# Reading a Nanobody Against a Mor Activator Domain, Mutation by Mutation

The target is the Mor transcription activator domain-containing protein from Bacillota.

Target sequence: MNYINATKVLPKELINEIQQYITGDYLYIPVKNKRQPWGAKTGSKSLLMKRNQQIYTAFLAGTSIKKLAKQFFLSESSIRKILTSFEN

Starting nanobody, numbered sequentially along the chain: QVQLQESGGGLVQPGGSLRLSCAASGRTSSMYYMSWFRQAPGKEREFVATALLRTDGTFYADSVQGRFTVSRDNAKNTVYLQMNSLKPEDTAVYYCAIGGDVKSDYPYDYWGQGTQVTVSS

Folding the sequences together gives this model.
């Protein structure tokens, strides 16, 4: 079982909505297609790639690195590493 | 210094198509991406699309996804924005911008002067 901190992968607004139902506990999020059990192991990597694409798109749209770090709960150094990964 | 020149704007009916061009001149070899922005009267400038200059990556705002396509011609230092299925809400001045230093807090170093797109019956 892989544990992922929601603050590392989900926006704060979505976490706030989830906290209306469950807080301080573990939450399993099933894959969309129940007939493909192999997808469950790759779901967390897909979410991180989606987050990184959101970060890069927001940067290209004009969001500063400092604001991105606050919005995604990452260091500015981590934001810069993510952005650089798309340029290679 | 880099200079950007947009062209291809005009008047078009809803559902129609236009192709914008952004030609870059000057010191472009260190640039990594060119983007389109647009600004309607009384509204904030908004992101439209990006073409990466060294890879085939493209990025789009949700409002234009599936309708607009960005492409590039590296030999001409030109990026194109193909706009299909145009709607009245696409009416704006369209700007291109170029950047190449993610170490900067801001992604774009140079901006064009803009080209007007009007979608009206």
């Amino acid at each position: 079982m892989n544990y992922i901190n929601a603050t590392k992968v989900l926006p704060k607004e979505l976490i706030n909505e989830i906290q209306q139902y469950i807080t301080g506990d573990y939450l399993y999020i099933p894959v969309k297609n129940k007939r493909q059990p192999w997808g469950a192991k790759t779901g967390s990597k897909s979410l991180l790639m989606k987050r990184n694409q959101q970060i890069y798109t927001a940067f290209l749209a004009g969001t500063s690195i400092k604001k991105l770090a606050k919005q995604f709960f990452l260091s500015e150094s981590s934001i810069r590493k993510i952005l650089t990964s798309f340029e290679n | 210094q880099v200079q950007l020149q947009e062209s291809g704007g005009g008047l078009v009916q809803p559902g129609g198509s236009l192709r914008l061009s952004c030609a870059a001149s000057g010191r472009t070899s260190s640039m990594y991406y060119m983007s389109w922005f647009r600004q309607a009267p009384g509204k904030e400038r908004e992101f439209v699309a990006t073409a990466l200059l060294r890879t085939d990556g493209t990025f789009y705002a949700d409002s234009v996804q599936g309708r607009f396509t960005v492409s590039r011609d590296n030999a001409k230092n030109t990026v194109y924005l193909q706009m299909n299925s145009l709607k009245p809400e696409d009416t704006a001045v369209y700007y291109c911008a170029i950047g190449g230093d993610v170490k900067s807090d801001y992604p774009y170093d140079y901006w064009g002067q803009g080209t007007q797109v009007t979608v009206s019956s």

Structures and binding effects alike are computed, not measured: a structure prediction model proposes each complex, and the effect on binding is judged from how that model scores the interface.

## Step 1: leucine in place of Thr55 and leucine in place of Pro107

The parent here is the starting design. Should the binder carry leucine in place of both Thr55 and Pro107, its affinity for the target is predicted to fall. The parent stays.

Thr55, in CDR2, has no steady target contact to lose. Pro107, in CDR3, packs against the target's Phe59 and Gly62. With both leucines in, the model no longer settles on a trustworthy binding arrangement, so there are no new contacts to read. The loss of proline's compact fit may matter, but the pair can't be separated.

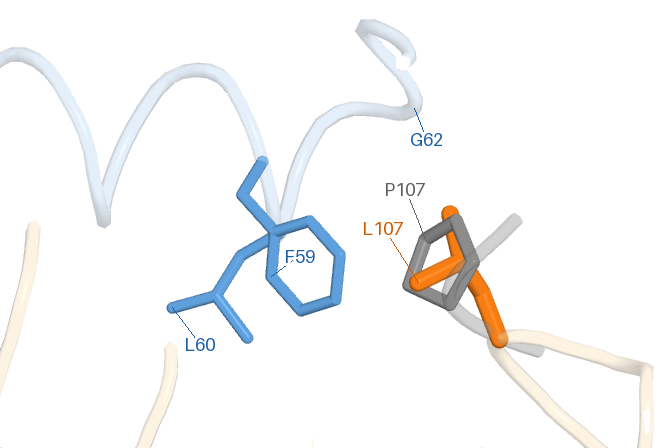
Close-up of leucine in place of Pro107, with the old side chain gray, the new one orange, and the target's Phe59, Leu60 and Gly62 blue. Dashes in these pictures mark polar contacts in a single prediction; some don't hold up in repeat predictions, and the text doesn't count them.

## Step 2: leucine in place of Tyr33

Following the change from Tyr33 to leucine, this binder is predicted to bind the target about as strongly as before. The parent is kept.

Tyr33 sits in CDR1 and packs on the target's Leu60. Leu33 only grazes Tyr56 and Leu60, and Pro107 gives up its contact with Gly62. So contact is lost without a visible penalty, which suggests that the tyrosine ring contributes little here.

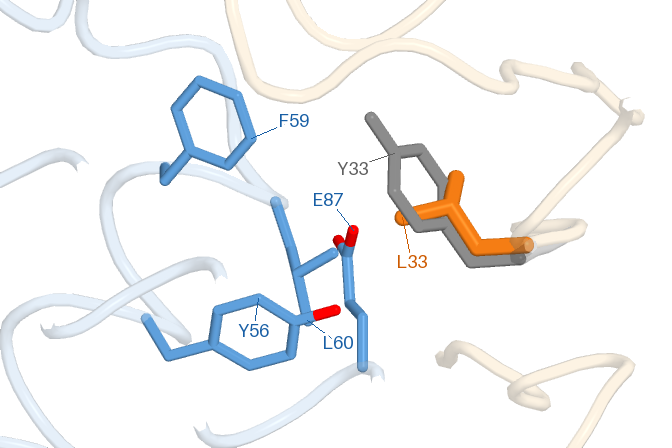
Close-up of leucine in place of Tyr33, with the target's Tyr56, Phe59, Leu60 and Glu87.

## Step 3: alanine in place of Phe59 and leucine in place of Tyr108

Carrying alanine in place of Phe59 and leucine in place of Tyr108, the binder is, in relation to the parent, severely impaired in predicted binding. Neither mutation goes forward.

The binder's Phe59, in CDR2, packs on the target's Tyr56, Leu60 and Phe86. Tyr108, in CDR3, packs on Leu60 and also hydrogen-bonds to that residue's backbone. The variant gives no reliable pose. Two aromatic rings disappear at once, a likely reason for the fall, though this step can't say which matters more.

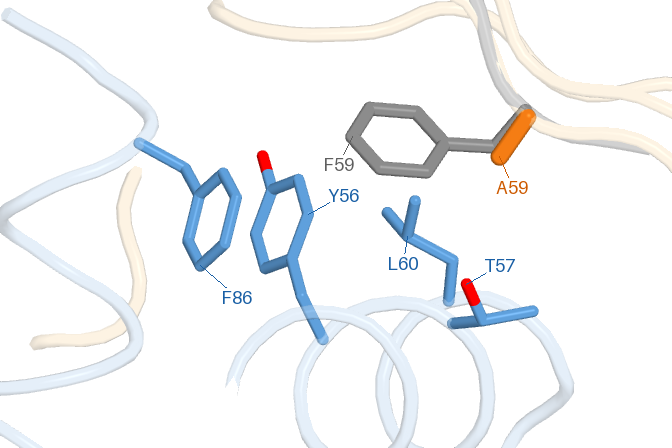
Close-up of alanine in place of the binder's Phe59, laid onto the earlier design's pose, with the target's Tyr56, Thr57, Leu60 and Phe86.

## Step 4: leucine in place of Tyr108

Now one of those mutations alone. The substitution of leucine for Tyr108 greatly reduces predicted affinity for the target, and the parent remains.

This isolates the CDR3 tyrosine. Leucine is greasy enough to sit near the target's Leu60, but its side chain can't form the hydrogen bond to Leu60's backbone. That missing polar group, along with the missing ring, probably explains the drop. The model offers no dependable pose to check it against.

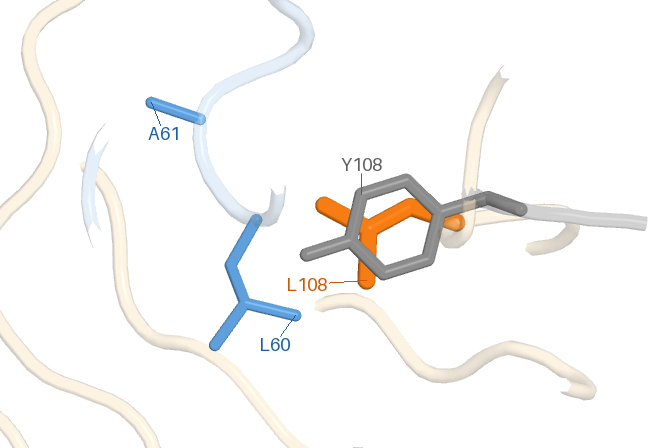
Close-up of leucine in place of Tyr108, with the target's Leu60 and Ala61.

## Step 5: tryptophan in place of Val102 and leucine in place of Asp105

Should the binder carry tryptophan in place of Val102 and leucine in place of Asp105, its affinity for the target is expected to fall. The parent holds.

Both residues are in CDR3. Val102 packs on the target's Phe59, Leu83 and Glu87, and its backbone hydrogen-bonds to Arg80. Asp105 forms a salt bridge with the same arginine. Leucine has no charge to offer Arg80, and tryptophan is much bulkier than valine. Either could contribute, but the variant's pose is too uncertain to tell.

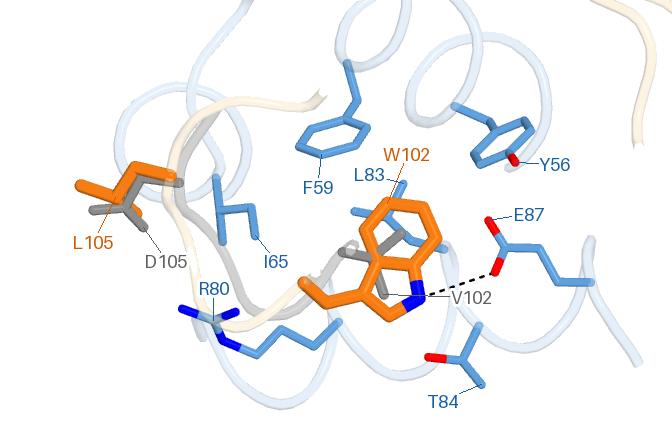
Close-up of tryptophan in place of Val102 and leucine in place of Asp105, with the target's Tyr56, Phe59, Ile65, Arg80, Leu83, Thr84 and Glu87.

## Step 6: phenylalanine in place of Leu52

Following the change from Leu52 to phenylalanine, this binder is predicted to bind the target more weakly. We keep the parent.

Leu52 is a CDR2 residue packing on the target's Tyr56. A phenylalanine beside a tyrosine sounds attractive, yet the model can't place the variant with confidence. One possibility is that the larger ring is harder to accommodate here, but no contacts are available to confirm it.

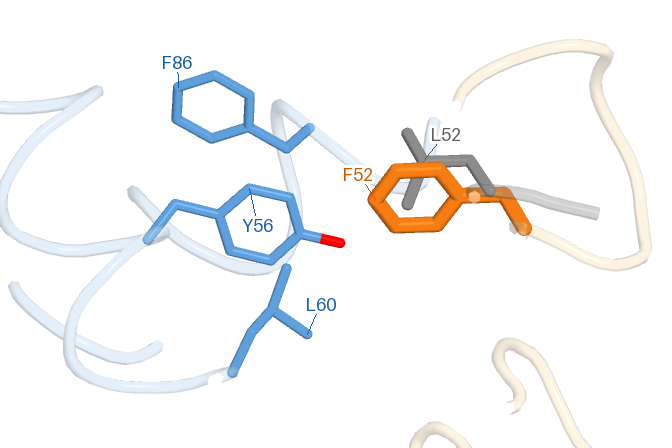
Close-up of phenylalanine in place of Leu52, with the target's Tyr56, Leu60 and Phe86.

## Step 7: aspartate in place of Phe59

Carrying aspartate in place of Phe59, the binder is, in relation to the parent, badly impaired in predicted binding. The parent carries on.

Recall the binder's Phe59 in CDR2, set against the target's Tyr56, Leu60 and Phe86. Aspartate puts a negative charge where a greasy ring had been, and no convincing pose comes back. A small, charged side chain is likely a poor partner for that largely nonpolar surface.

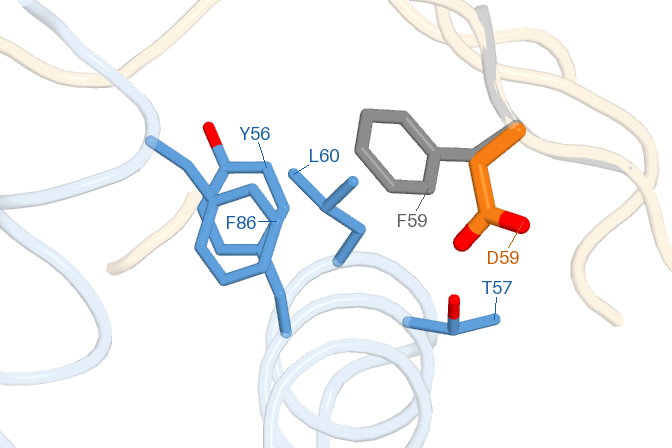
Close-up of aspartate in place of the binder's Phe59, laid onto the earlier design's pose, with the target's Tyr56, Thr57, Leu60 and Phe86.

## Step 8: phenylalanine in place of Leu52 and lysine in place of Ser104

The double substitution, phenylalanine for Leu52 and lysine for Ser104, reduces predicted affinity for the target. The parent is unchanged.

Leu52 packs on the target's Tyr56, while Ser104, in CDR3, makes only glancing contact with Phe59, Ile65 and Arg80. Again the new pose can't be trusted. Phenylalanine at 52 already lowers the prediction by itself, so it may account for this result too. What the lysine adds remains open.

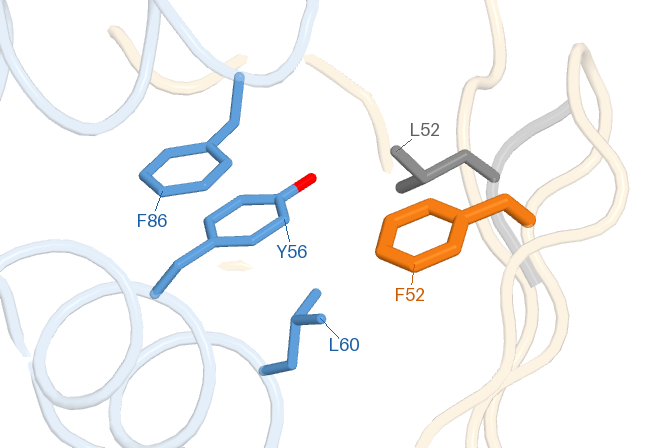
Close-up of phenylalanine in place of Leu52, with the target's Tyr56, Leu60 and Phe86.

## Step 9: arginine in place of Tyr108

Should the binder carry arginine in place of Tyr108, its affinity for the target is predicted to fall steeply. The parent stays put.

This is the CDR3 tyrosine that packs on the target's Leu60 and bonds to its backbone. Arginine can donate hydrogen bonds, but it brings a positive charge and no aromatic ring. With leucine failing here as well, the prediction seems to need ring and polar group together. The arginine variant has no firm pose.

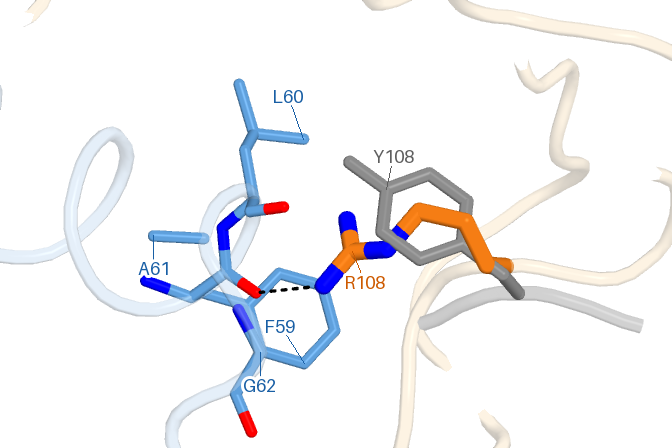
Close-up of arginine in place of Tyr108, with the target's Phe59, Leu60, Ala61 and Gly62.

## Step 10: lysine in place of Tyr32

Following the change from Tyr32 to lysine, this binder is predicted to bind the target more strongly. Lys32 is carried forward, and this design becomes the parent.

Tyr32, in CDR1, packs on the target's Glu87. Lys32 keeps that packing and adds a salt bridge, positive against negative, which is the likely source of the gain. In CDR3, Val102 loses its packing on Leu83, and the backbone hydrogen bond to Arg80 passes from Lys103 to Ser104.

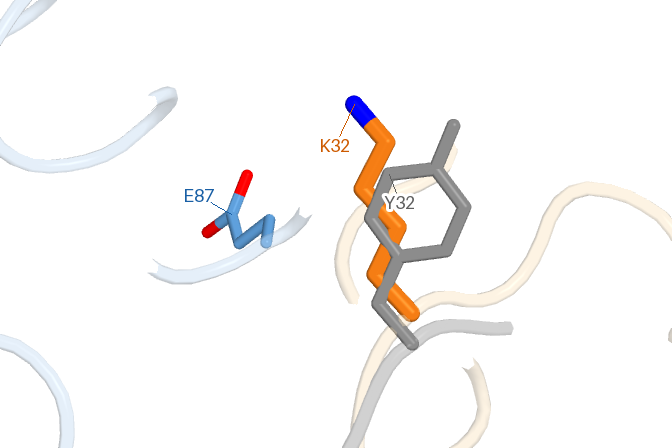
Close-up of lysine in place of Tyr32, with the target's Glu87.

## Step 11: arginine in place of Tyr33 and leucine in place of Val102

Carrying arginine in place of Tyr33 and leucine in place of Val102, the binder is, in relation to the parent, improved in predicted binding. Both mutations are kept, giving a new parent.

In the Lys32 parent, Tyr33 packs on the target's Leu60 and Glu87, and Val102 has no steady contact. Arg33 packs on Phe59 and forms a salt bridge with Glu87. Leu102 packs on Phe59, Leu83 and Thr84, with a backbone hydrogen bond to Arg80. Added charge pairing and added greasy contact could both help; their shares are unknown.

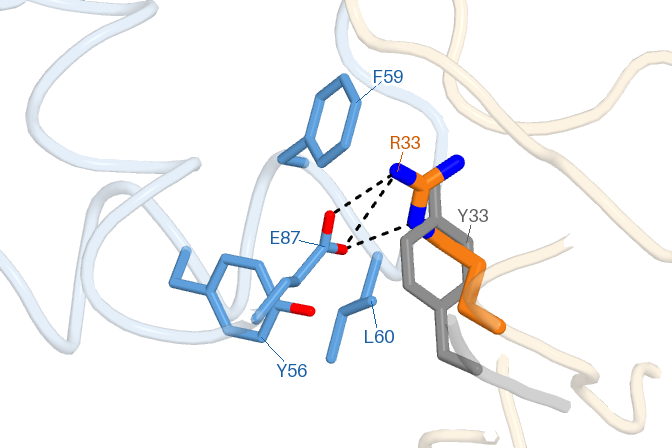
Close-up of arginine in place of Tyr33, with the target's Tyr56, Phe59, Leu60 and Glu87.

## Step 12: lysine in place of Leu102 and tyrosine in place of Pro107

The double substitution, lysine for Leu102 and tyrosine for Pro107, greatly reduces predicted affinity for the target. The parent is retained.

Both CDR3 residues lose their target contacts: Leu102 its packing and backbone bond to Arg80, Pro107 its packing on Phe59 and Gly62. Phe37, Ser104 and Asp105 lose contacts as well. A charged lysine is probably a poor stand-in for leucine beside Phe59 and Leu83, but the tyrosine's part can't be split off.

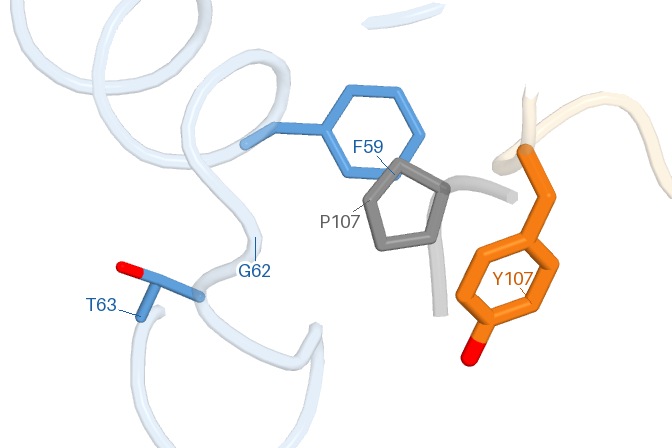
Close-up of tyrosine in place of Pro107, with the target's Phe59, Gly62 and Thr63.

## Step 13: phenylalanine in place of Leu52 and valine in place of Leu102

Should the binder carry phenylalanine in place of Leu52 and valine in place of Leu102, its affinity for the target is predicted to fall sharply. The parent stands.

This time the contacts are readable. Phe52 packs on the target's Tyr56 and Glu87, so it does find partners. Val102 keeps its backbone bond to Arg80 but loses the packing on Phe59, Leu83 and Thr84, and the binder's Phe59 loses Tyr56. Valine's smaller side chain may fill the space less well, though the mutations act together.

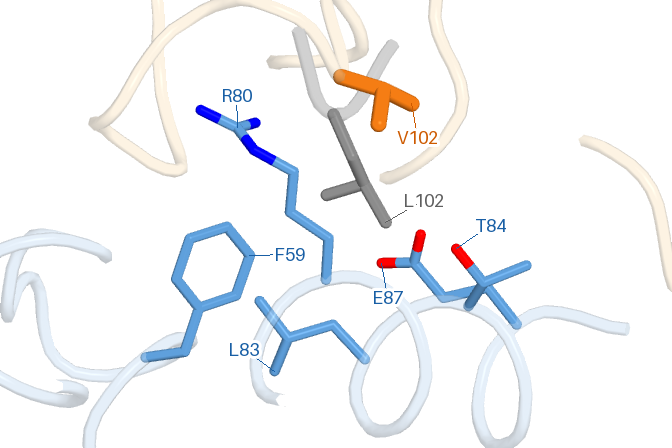
Close-up of valine in place of Leu102, with the target's Phe59, Arg80, Leu83, Thr84 and Glu87.

## Step 14: asparagine in place of Asp105 and lysine in place of Tyr108

Following the changes from Asp105 to asparagine and Tyr108 to lysine, this binder is predicted to bind the target far more weakly. The parent remains.

Asp105 has a salt bridge with the target's Arg80 and a backbone bond with Ile65, despite the like charge of Glu76 nearby. Asn105 and Lys108 hold no steady contacts. New ones to Phe86, from Leu52, Thr55 and Phe59, don't make up for it. Losing the aromatic ring at 108 is a likely factor; the asparagine's share is unclear.

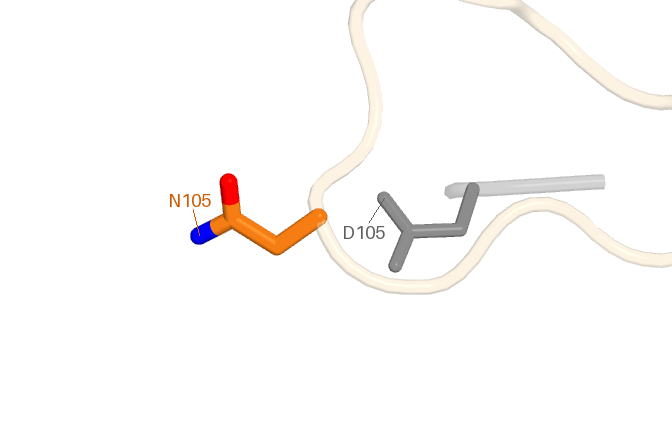
Close-up of asparagine in place of Asp105, with the old binder laid onto the new pose and no target residue close enough to be drawn.

## Step 15: tryptophan in place of Asp105 and tryptophan in place of Tyr108

Carrying tryptophan in place of both Asp105 and Tyr108, the binder is, in relation to the parent, essentially unchanged in predicted binding. The parent is kept.

Trp105 gives up the salt bridge but packs on the target's Ile65, Arg80, Leu83 and Thr84. Trp108 retains both the packing on Leu60 and the hydrogen bond to its backbone. Broad aromatic packing may offset the lost charge pair, and tryptophan, unlike leucine or arginine, supplies both a ring and a polar group at 108.

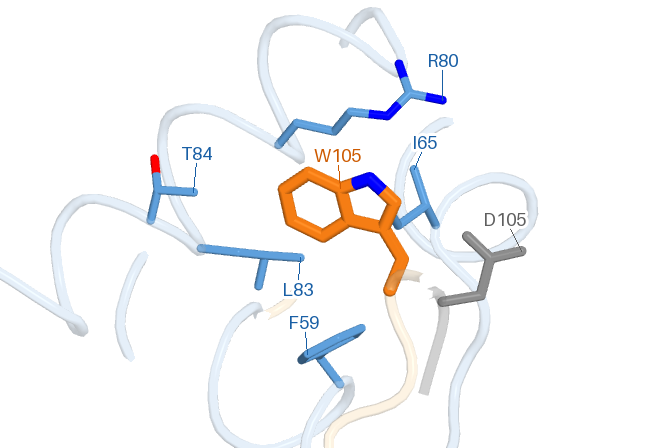
Close-up of tryptophan in place of Asp105, with the old binder laid onto the new pose and the target's Phe59, Ile65, Arg80, Leu83 and Thr84.

## Step 16: tyrosine in place of Phe59 and leucine in place of Tyr106

The double substitution, tyrosine for Phe59 and leucine for Tyr106, enhances predicted affinity for the target. Both mutations go forward into a new parent.

Tyr59 keeps the packing on the target's Tyr56 and Leu60, and Leu106, in CDR3, keeps Tyr106's packing on Ser64. The visible gains are next door: Asp105 now hydrogen-bonds to Ser64 and to the backbone of Ile65. Those extra polar contacts may explain the improvement, but not which mutation brings it.

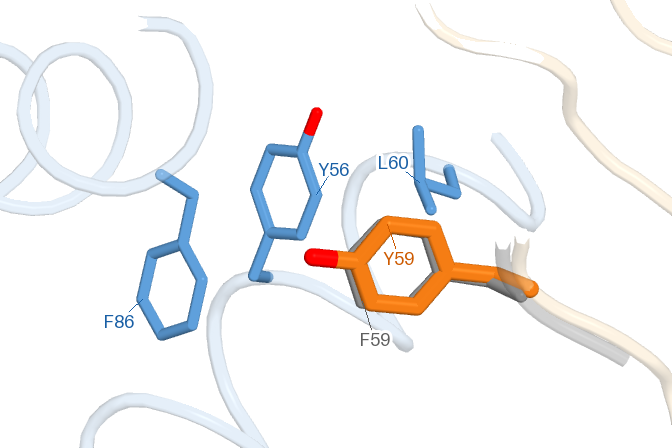
Close-up of tyrosine in place of the binder's Phe59, with the target's Tyr56, Leu60 and Phe86.

## Step 17: alanine in place of Arg33 and tryptophan in place of Leu52

Should the binder carry alanine in place of Arg33 and tryptophan in place of Leu52, its affinity for the target is predicted to fall dramatically. The parent holds.

Arg33 packs on the target's Phe59 and pairs with Glu87, which Leu52 also touches in this parent. Alanine removes the positive charge, a plausible cause of harm, while tryptophan adds bulk at 52. The model gives no solid pose, so the two effects stay tangled.

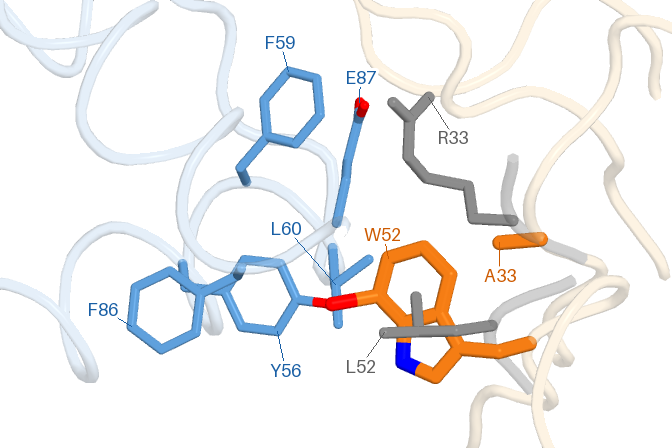
Close-up of alanine in place of Arg33 and tryptophan in place of Leu52, with the target's Tyr56, Phe59, Leu60, Phe86 and Glu87.

## Step 18: alanine in place of Leu102 and tryptophan in place of Tyr108

Following the changes from Leu102 to alanine and Tyr108 to tryptophan, this binder is predicted to bind the target more weakly. The parent is not replaced.

Trp108 again keeps both of its contacts with the target's Leu60. Ala102 merely brushes Arg80, losing the packing on Phe59, Leu83 and Thr84 and the backbone bond. The short alanine side chain is therefore the likelier culprit, though the pair isn't separated.

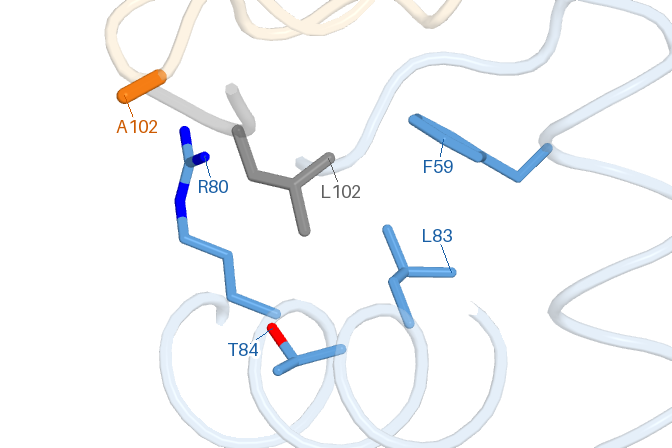
Close-up of alanine in place of Leu102, with the target's Phe59, Arg80, Leu83 and Thr84.

## The design that stands at the end

The overall best is the parent from step 16, carrying Lys32, Arg33, Tyr59, Leu102 and Leu106. It is predicted to bind far more strongly than the starting design.

Final sequence: QVQLQESGGGLVQPGGSLRLSCAASGRTSSMKRMSWFRQAPGKEREFVATALLRTDGTYYADSVQGRFTVSRDNAKNTVYLQMNSLKPEDTAVYYCAIGGDLKSDLPYDYWGQGTQVTVSS

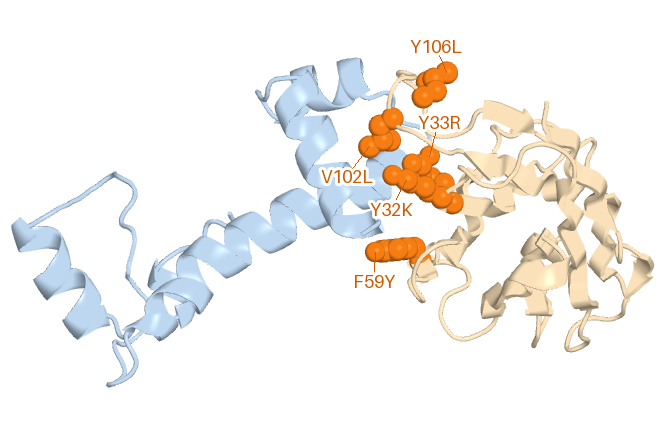
The whole final complex, with the target pale blue, the binder pale orange, and the side chains that differ from the start shown as orange spheres.

## What this target wants from a binder

The predictions favor an aromatic side chain with a polar group at 108, where it can pack on the target's Leu60 and bond to its backbone. Tyrosine does this and tryptophan appears tolerated; leucine and arginine each fail alone. At 59 they favor a large aromatic against Tyr56 and Leu60, and aspartate is a clear mistake.

Near Glu87, positive charge is favored. Lys32 helps by itself, and Arg33 takes over the salt bridge in the final design, though it was only ever tested alongside other mutations. At 102, leucine looks best against Phe59, Leu83 and Thr84; lysine, valine and alanine all accompany losses, always in company.

Leu52 is best left alone, since phenylalanine there hurts even singly. Pro107 also looks worth keeping, with less certainty. At 105, aspartate serves well through polar contacts, yet tryptophan can apparently substitute, so charge isn't the only answer there.